The target is a PadR family transcriptional regulator from an unclassified Vulcanisaeta.

Target sequence: MSQKALNRLMAKLTKENLWIYVVKLLMERPMYGYEIAREVRERFNINITNVGVYVVLYKMERDGLVETFMSDGSKMYRLSRKPWSFG

Starting nanobody, numbered sequentially along its chain: EVQLVESGGGLVQAGGSLRLFCAASGFILGDYPAAWLRQAPGKRREWVALINSVGETVYADSVKDRFTISRDNAKNTVSLQMNSLKPEDTAIYFCARLSLSVGALWGQGTQVTVSS

Co-folded model of the target and the binder:
């Protein structure tokens, strides 16, 4: 496997596993998206762009894992507590 | 054809132990992050434990040091060992597989009831 192919694989695995770190952060408190991105990079040493973090947050919201609300004119994220629905 | 099936739930006395299993069919579970969540009657759903594809774990504070999430890739399963059970652990427990590309997959749940 070439170094370039290995680097691409490692980036994919990091992005696909980012869910766990976002959940860990949001178990502590709701956060703005920029806070989540900063905490992921600084606290967990994940090499990911702000865009990459926002893509994960969008997919988590779409899948009902997180929810958003407005605070001081900006979007905050928290873990969803909605009743369970199948589908 | 792709599904998750939880098992191992039941009735147990406070202080007891129980082990839940989550079996995947139609895909390789070990390639994805997985999680256990729970929901008690009249309460919001709650994240319990998560494990990523390389074995790193996260727990809710309410279950930390009592519950252990683990993975058996040979059996294509994720399990939850629950020790020192309390009545407040009573809930339906759900297994999930997480994915950026295809979204989350949920099981139908298994009931855990802890009597005093």
């Amino acid at each position: 496997m070439s170094q370039k192919a290995l680097n691409r694989l490692m980036a994919k695995l990091t992005k696909e596993n980012l869910w766990i770190y976002v959940v860990k952060l949001l178990m502590e408190r709701p956060m703005y998206g920029y806070e989540i991105a900063r905490e992921v990079r600084e606290r967990f040493n994940i090499n990911i762009t702000n865009v990459g973090v926002y893509v994960v947050l969008y997919k988590m919201e779409r899948d009902g894992l997180v929810e958003t609300f407005m605070s001081d004119g900006s979007k905050m994220y928290r873990l969803s507590r909605k009743p369970w629905s199948f589908g | 054809e792709v599904q998750l099936v939880e098992s191992g739930g039941g009735l147990v006395q406070a202080g007891g132990s129980l082990r839940l299993f989550c079996a995947a069919s139609g895909f390789i579970l070990g390639d994805y992050p997985a999680a256990w969540l729970r929901q008690a009657p009249g309460k919001r759903r709650e994240w319990v434990a998560l494990i990523n594809s390389v074995g790193e774990t996260v727990y809710a504070d309410s279950v930390k040091d009592r519950f252990t999430i683990s993975r058996d890739n040979a059996k294509n399963t994720v399990s939850l060992q629950m020790n020192s059970l309390k009545p407040e652990d009573t809930a339906i427990y759900f297994c999930a597989r997480l994915s950026l590309s295809v979204g989350a997959l949920w099981g139908q749940g298994t009931q855990v009831t802890v009597s005093s």

All structures and effects on binding described here are computational predictions, not experimental measurements.

The first variant, N52Q+S99M, is expected to be a weaker binder than the starting design, which remains the baseline. In the nanobody's CDR2, N52 rests against target helix residues N17 and I20, while S99 in CDR3 only grazes the target's W19 and D63. Both replacements are longer and might crowd these spots, but the variant has no reliable modelled pose, and neither mutation can be singled out.

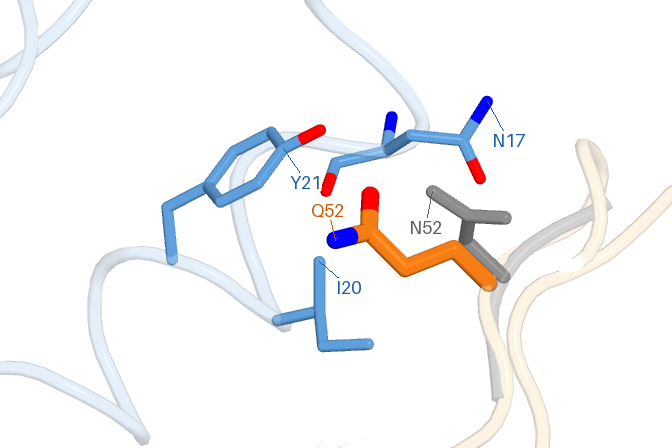
N52Q laid onto the earlier design's pose near target N17, I20 and Y21, with the old side chain gray, the new one orange and target residues blue. In every panel, a dashed line is a polar contact in that particular model; the description keeps to bonds found in a majority of the models.

With G103S in CDR3, predicted binding is essentially unchanged. The glycine brushes target D63, and the serine brushes both R62 and D63. The binder's neighboring A104 also settles against D63, but these small additions make no clear difference, and the mutation is not kept.

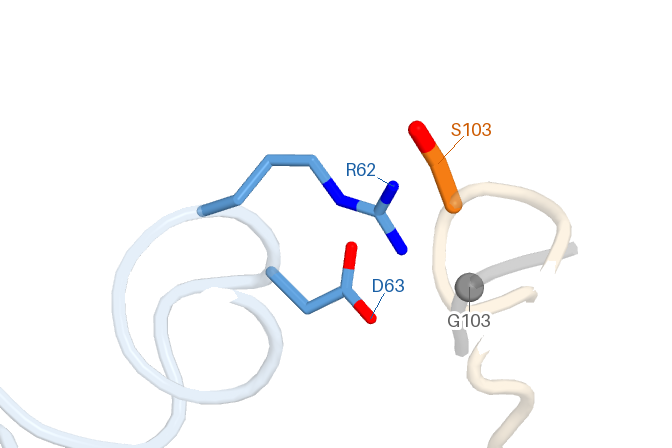
G103S beside target R62 and D63.

Y59L+L98H+S99E+L100Y is computed to be unfavorable. Y59 in CDR2 and S99 make only glancing contacts, but the two CDR3 leucines are well engaged: L98 lies against target W19, and L100 against K15, W19, V56 and K59. No dependable pose emerges for the variant. A more polar residue beside the target's W19, or a negative charge near its D63, could each contribute.

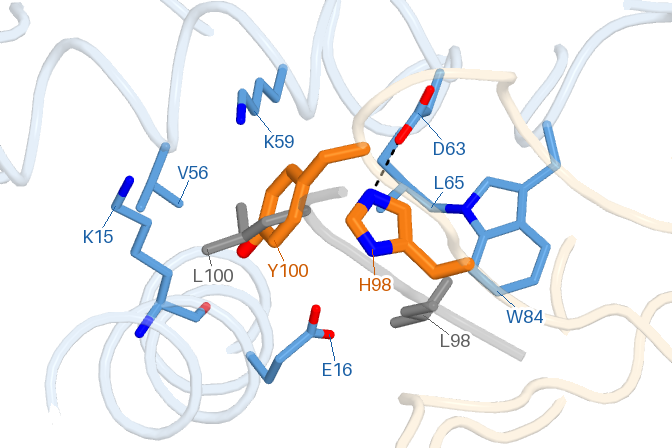
L100Y and L98H among target K15, E16, V56, K59, D63, L65 and W84.

N52W alone is expected to reduce affinity. It puts the largest side chain where a compact asparagine meets target N17 and I20, and the nanobody can no longer be placed with confidence. Limited room against this helix would fit both this result and the earlier variant containing N52Q.

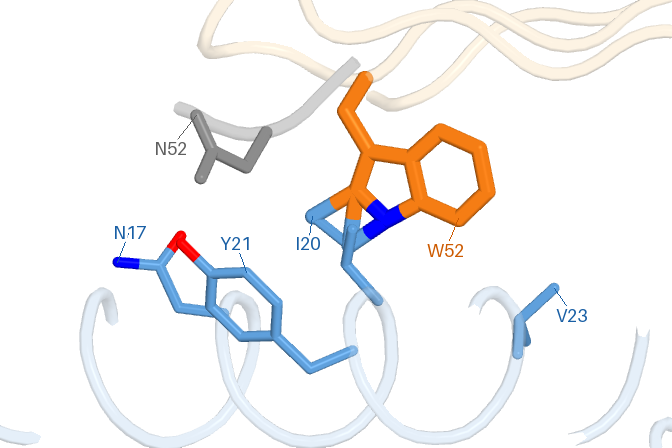
N52W with target N17, I20, Y21 and V23.

L98F+A104P is expected to be a much stronger binder and becomes the baseline. At CDR3 position 98, phenylalanine keeps the leucine's contact with target W19 and also reaches L65, a plausible benefit of laying a broad ring on a hydrophobic patch. Proline at 104 turns a light touch on target D63 into close packing.

Elsewhere, the binder's P33, W47 and L50 all gain contact with target W19, while its L100 loses W19 and V56 and its Q39 loses P83. This variant alone cannot divide the credit between the two mutations.

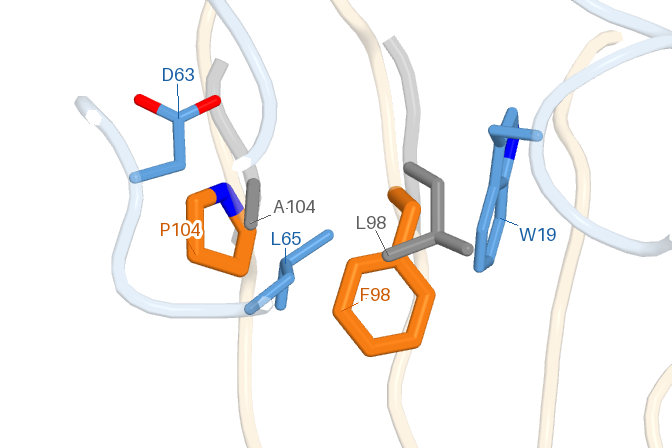
L98F and A104P with target W19, D63 and L65.

V54Y, in CDR2, is disfavored by the calculation. Valine hardly reaches target N17, whereas tyrosine lies against target L13. The contacts do not explain the loss, but they show that an added contact need not improve a design.

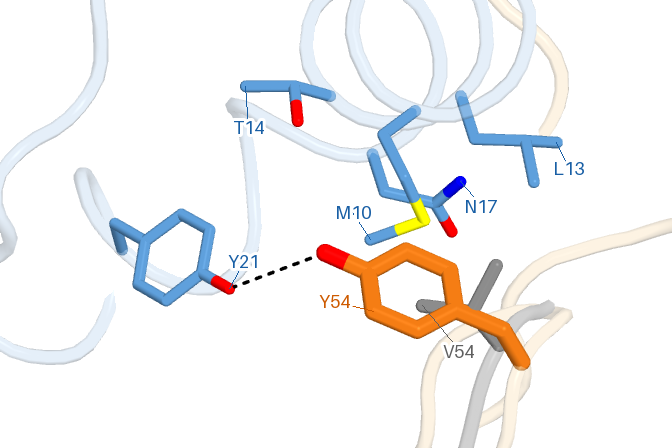
V54Y near target M10, L13, T14, N17 and Y21.

For L50V+F98N+S99V+L100I, predicted binding is sharply reduced, and no trustworthy pose is found. In the baseline, CDR2's L50 covers target W19, I20 and V23, and F98 covers W19 and L65. Shortening one and making the other small and polar probably strips away hydrophobic packing. The other two mutations put beta-branched residues in CDR3, where they might disturb the hydrogen bonds from L100's backbone to target E16 and R62.

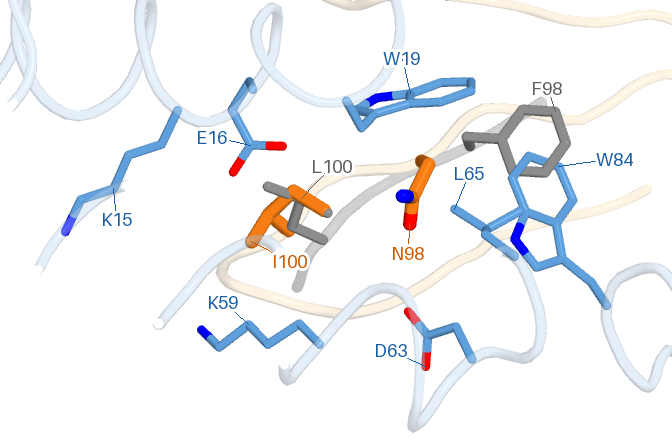
L100I and F98N with target K15, E16, W19, K59, D63, L65 and W84.

P33I+L50V+S101W+P104H is computed to be strongly unfavorable. It removes two rigid prolines, P33 in CDR1 against target W19 and P104 against target D63. It also shortens L50 again and puts a bulky ring at S101, which only skims target E16. Lost packing, looser loops and crowding are all possible, and without a credible pose they cannot be told apart.

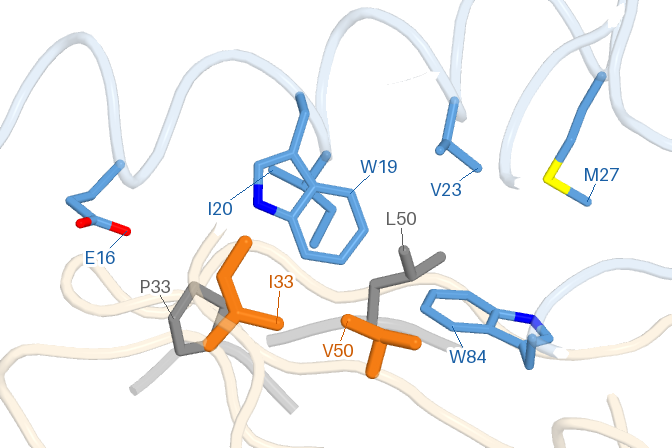
L50V and P33I with target E16, W19, I20, V23, M27 and W84.

L50F+E56D+V58I+G103F is expected to be a far weaker binder. The three CDR2 positions face one target helix: L50 meets W19, I20 and V23, E56 hydrogen-bonds to Y21, and V58 meets I20, Y21 and K24. Enlarging both hydrophobic residues could overfill this surface, while the shorter aspartate might fall short of Y21. G103F adds further bulk near target D63. These remain guesses, since the variant's placement is uncertain.

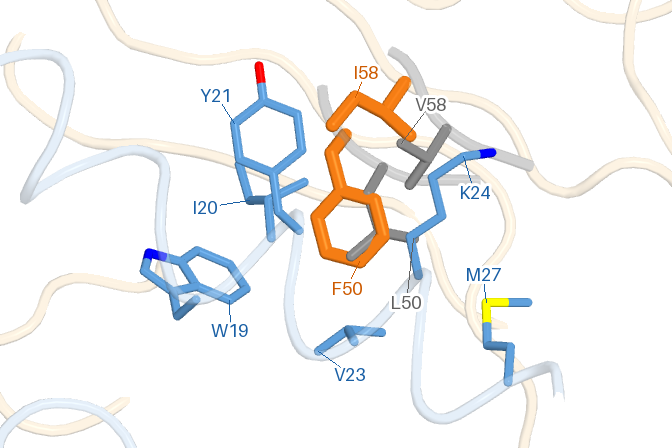
L50F and V58I with target W19, I20, Y21, V23, K24 and M27.

V54I+E56K+S99G+L100W is expected to enhance affinity, and all four mutations enter the baseline. W100 retains the leucine's contacts with target K15, E16 and K59 and adds V55 and V56. Its backbone still hydrogen-bonds to E16, though no longer to R62. A large indole seems suited to spanning valines and the aliphatic stems of charged residues. G99 touches the target only lightly but may help the loop adjust, as the binder's V102 gains a backbone hydrogen bond to target K59.

In CDR2, I54 stays at the fringe of target N17, and K56 gives up the hydrogen bond to Y21. The binder's P33 and W47 also lose their packing against target W19, so the net gain may conceal some costs, and no single mutation can claim it.

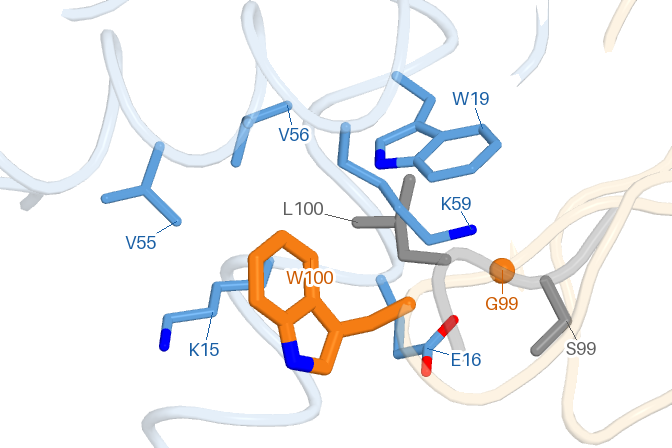
L100W and S99G with target K15, E16, W19, V55, V56 and K59.

With P33I by itself, predicted binding is reduced. In this baseline the proline just grazes target E16, while isoleucine presses against E16, W19 and I20. Nearby, the binder's N52 gains a hydrogen bond to target N17, but S53 loses its hydrogen bonds to the same residue, and framework W47 loses contact with target W84. The branched side chain may win its packing by displacing other parts of the interface.

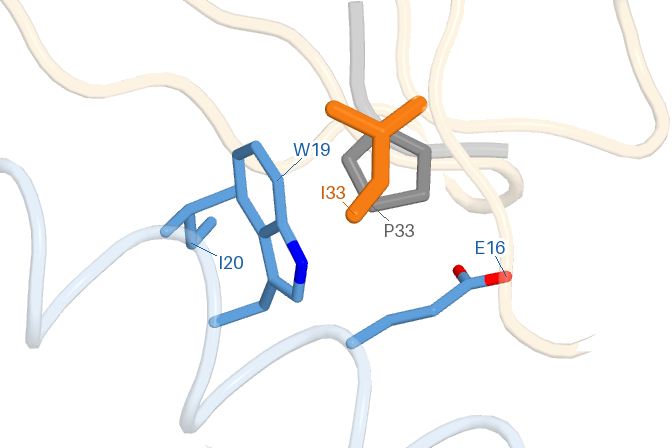
P33I beside target E16, W19 and I20.

S101G is strongly disfavored by the calculation and leaves no reliable pose. The serine's slight contact with target E16 is too little to explain so large an effect. One possibility is that glycines on both sides of W100 make CDR3 too flexible to hold the tryptophan in place.

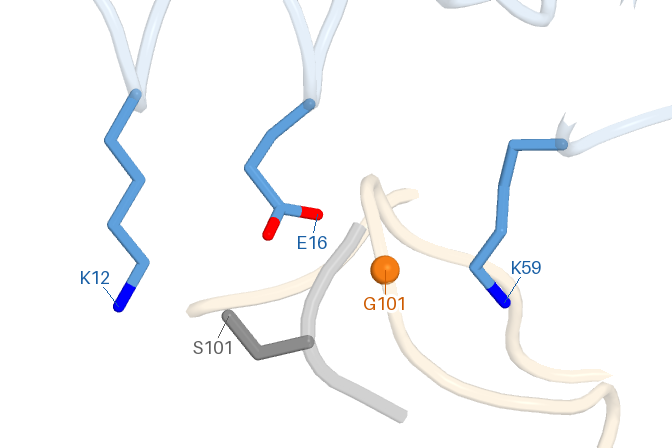
S101G laid onto the earlier design's pose, near target K12, E16 and K59.

The reversion F98L is expected to reduce affinity. Phenylalanine now bridges target W19, L65 and W84, whereas leucine reaches only W19, and the binder's A96 loses its contact with W84 too. This isolates one of the earlier paired mutations and suggests that the ring matters because it links a helix residue to two loop residues of the target. F98 stays.

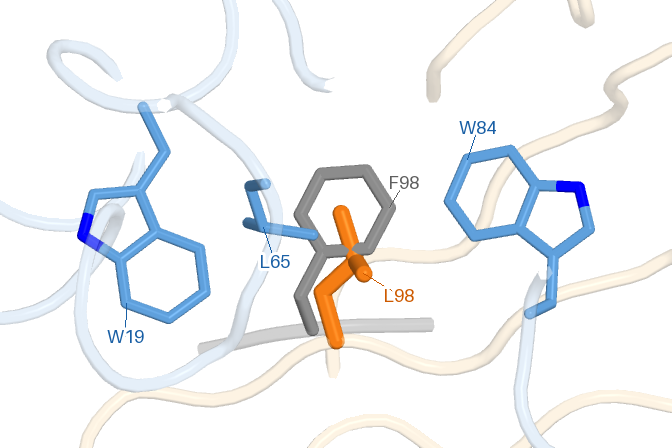
F98L with target W19, L65 and W84.

G103P is computed to be favorable and joins the baseline. Glycine only brushes target K59, and proline makes no consistent target contact, so the contacts offer no explanation. Proline restricts the backbone, and next to P104 it may stiffen CDR3 in a shape suited to binding.

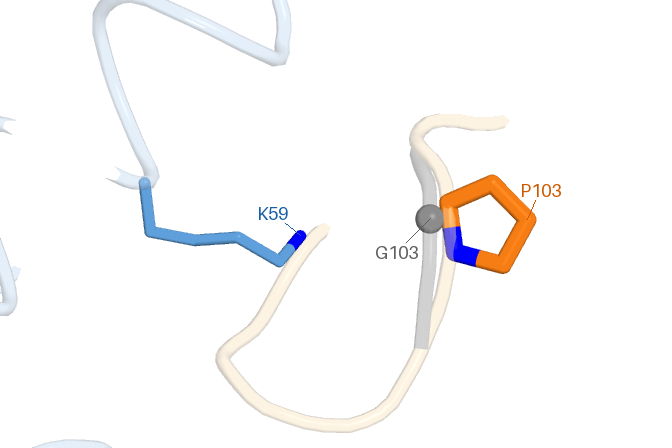
G103P near target K59.

With P33N, predicted binding is improved, and this mutation is also carried forward. The proline, which in the current baseline rests on target E16, gives way to an asparagine that hydrogen-bonds to the E16 backbone and lies against I20. The binder's N52 gains a hydrogen bond to the backbone of target N17, its A60 meets M27, and its F98 reaches I20. Since isoleucine also touched I20 from here, the useful difference is probably an amide that can pair with the target's main chain.

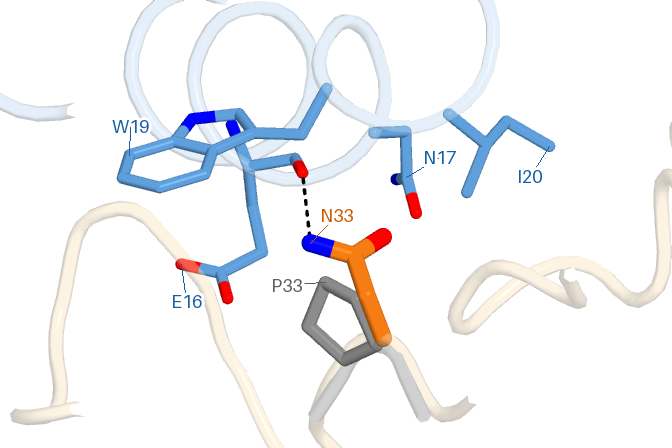
P33N with target E16, N17, W19 and I20.

G99W is expected to make a much weaker binder. In the baseline, G99 comes close enough to hydrogen-bond through its backbone to target K59. The variant has no convincing pose, plausibly because a tryptophan cannot fit without pushing the loop, and W100 with it, away from the target.

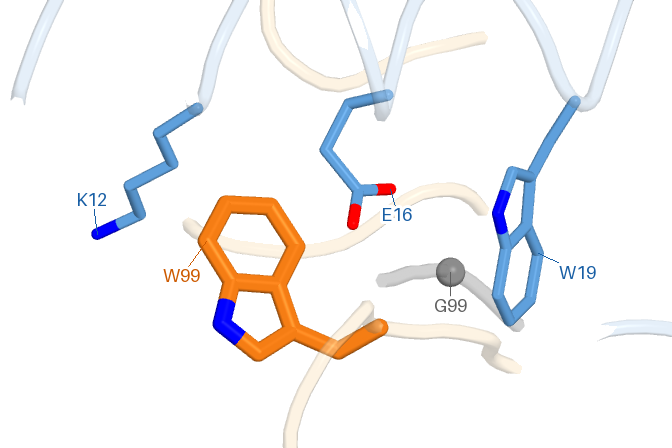
G99W near target K12, E16 and W19.

Reverting with P104A is computed to be unfavorable. Proline contacts both D63 and W84 of the target, while alanine keeps only D63. The binder's W106 picks up target L65, but its A96 loses W84, and its N33 and F98 both lose I20. The proline therefore appears to contribute in its own right, perhaps through both packing and loop shape, and it is retained.

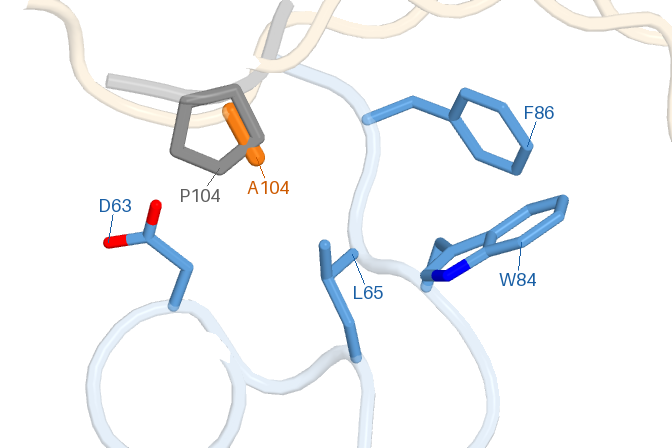
P104A with target D63, L65, W84 and F86.

The best design overall is P33N+V54I+E56K+L98F+S99G+L100W+G103P+A104P. It has a confidently modelled interface and is expected to be a much stronger binder than the starting nanobody.

Final sequence: EVQLVESGGGLVQAGGSLRLFCAASGFILGDYNAAWLRQAPGKRREWVALINSIGKTVYADSVKDRFTISRDNAKNTVSLQMNSLKPEDTAIYFCARFGWSVPPLWGQGTQVTVSS

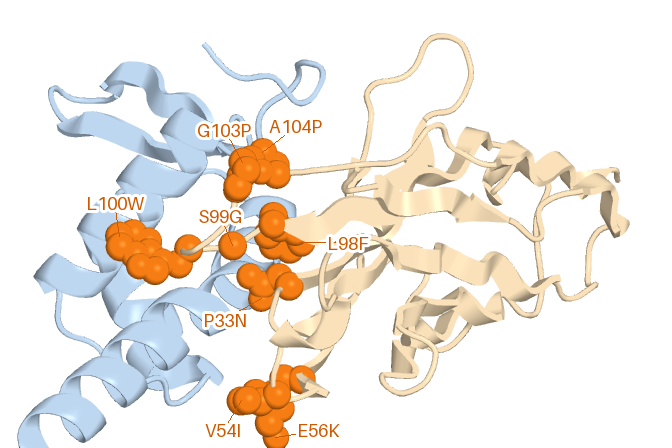
The whole final complex, with the target pale blue, the binder pale orange and the side chains that differ from the start as orange spheres.

Against this target, the predictions favor two aromatic anchors in CDR3. Phenylalanine at 98 covers the target's W19, I20, L65 and W84 and does better than leucine. Tryptophan at 100 spans the target's K15, E16, W19, V55, V56 and K59, although it was introduced only in combination. Around them, the favored loop has glycine at 99, serine at 101 and prolines at 103 and 104, with backbone hydrogen bonds to target E16 and K59.

Along the target's E16 and N17, the calculation prefers small polar side chains, with N33, N52 and S53 supplying the binder's hydrogen bonds. Beside them, the medium-sized aliphatic L50 and V58 cover the target helix from I20 to K24. The framework, never mutated here, also carries part of the modelled interface: W47 lies on target V23, M27, L65, L79 and W84, L37 and W106 also meet W84, and D61 forms a salt bridge with target K24.

The predictions argue against large aromatic residues at binder positions 52, 54 and 99, isoleucine at 33 and glycine at 101. Resizing L50 also looks risky, though that evidence comes only from combined mutations. They favor concentrating the bulk of CDR3 at 98 and 100 and keeping the neighboring residues compact.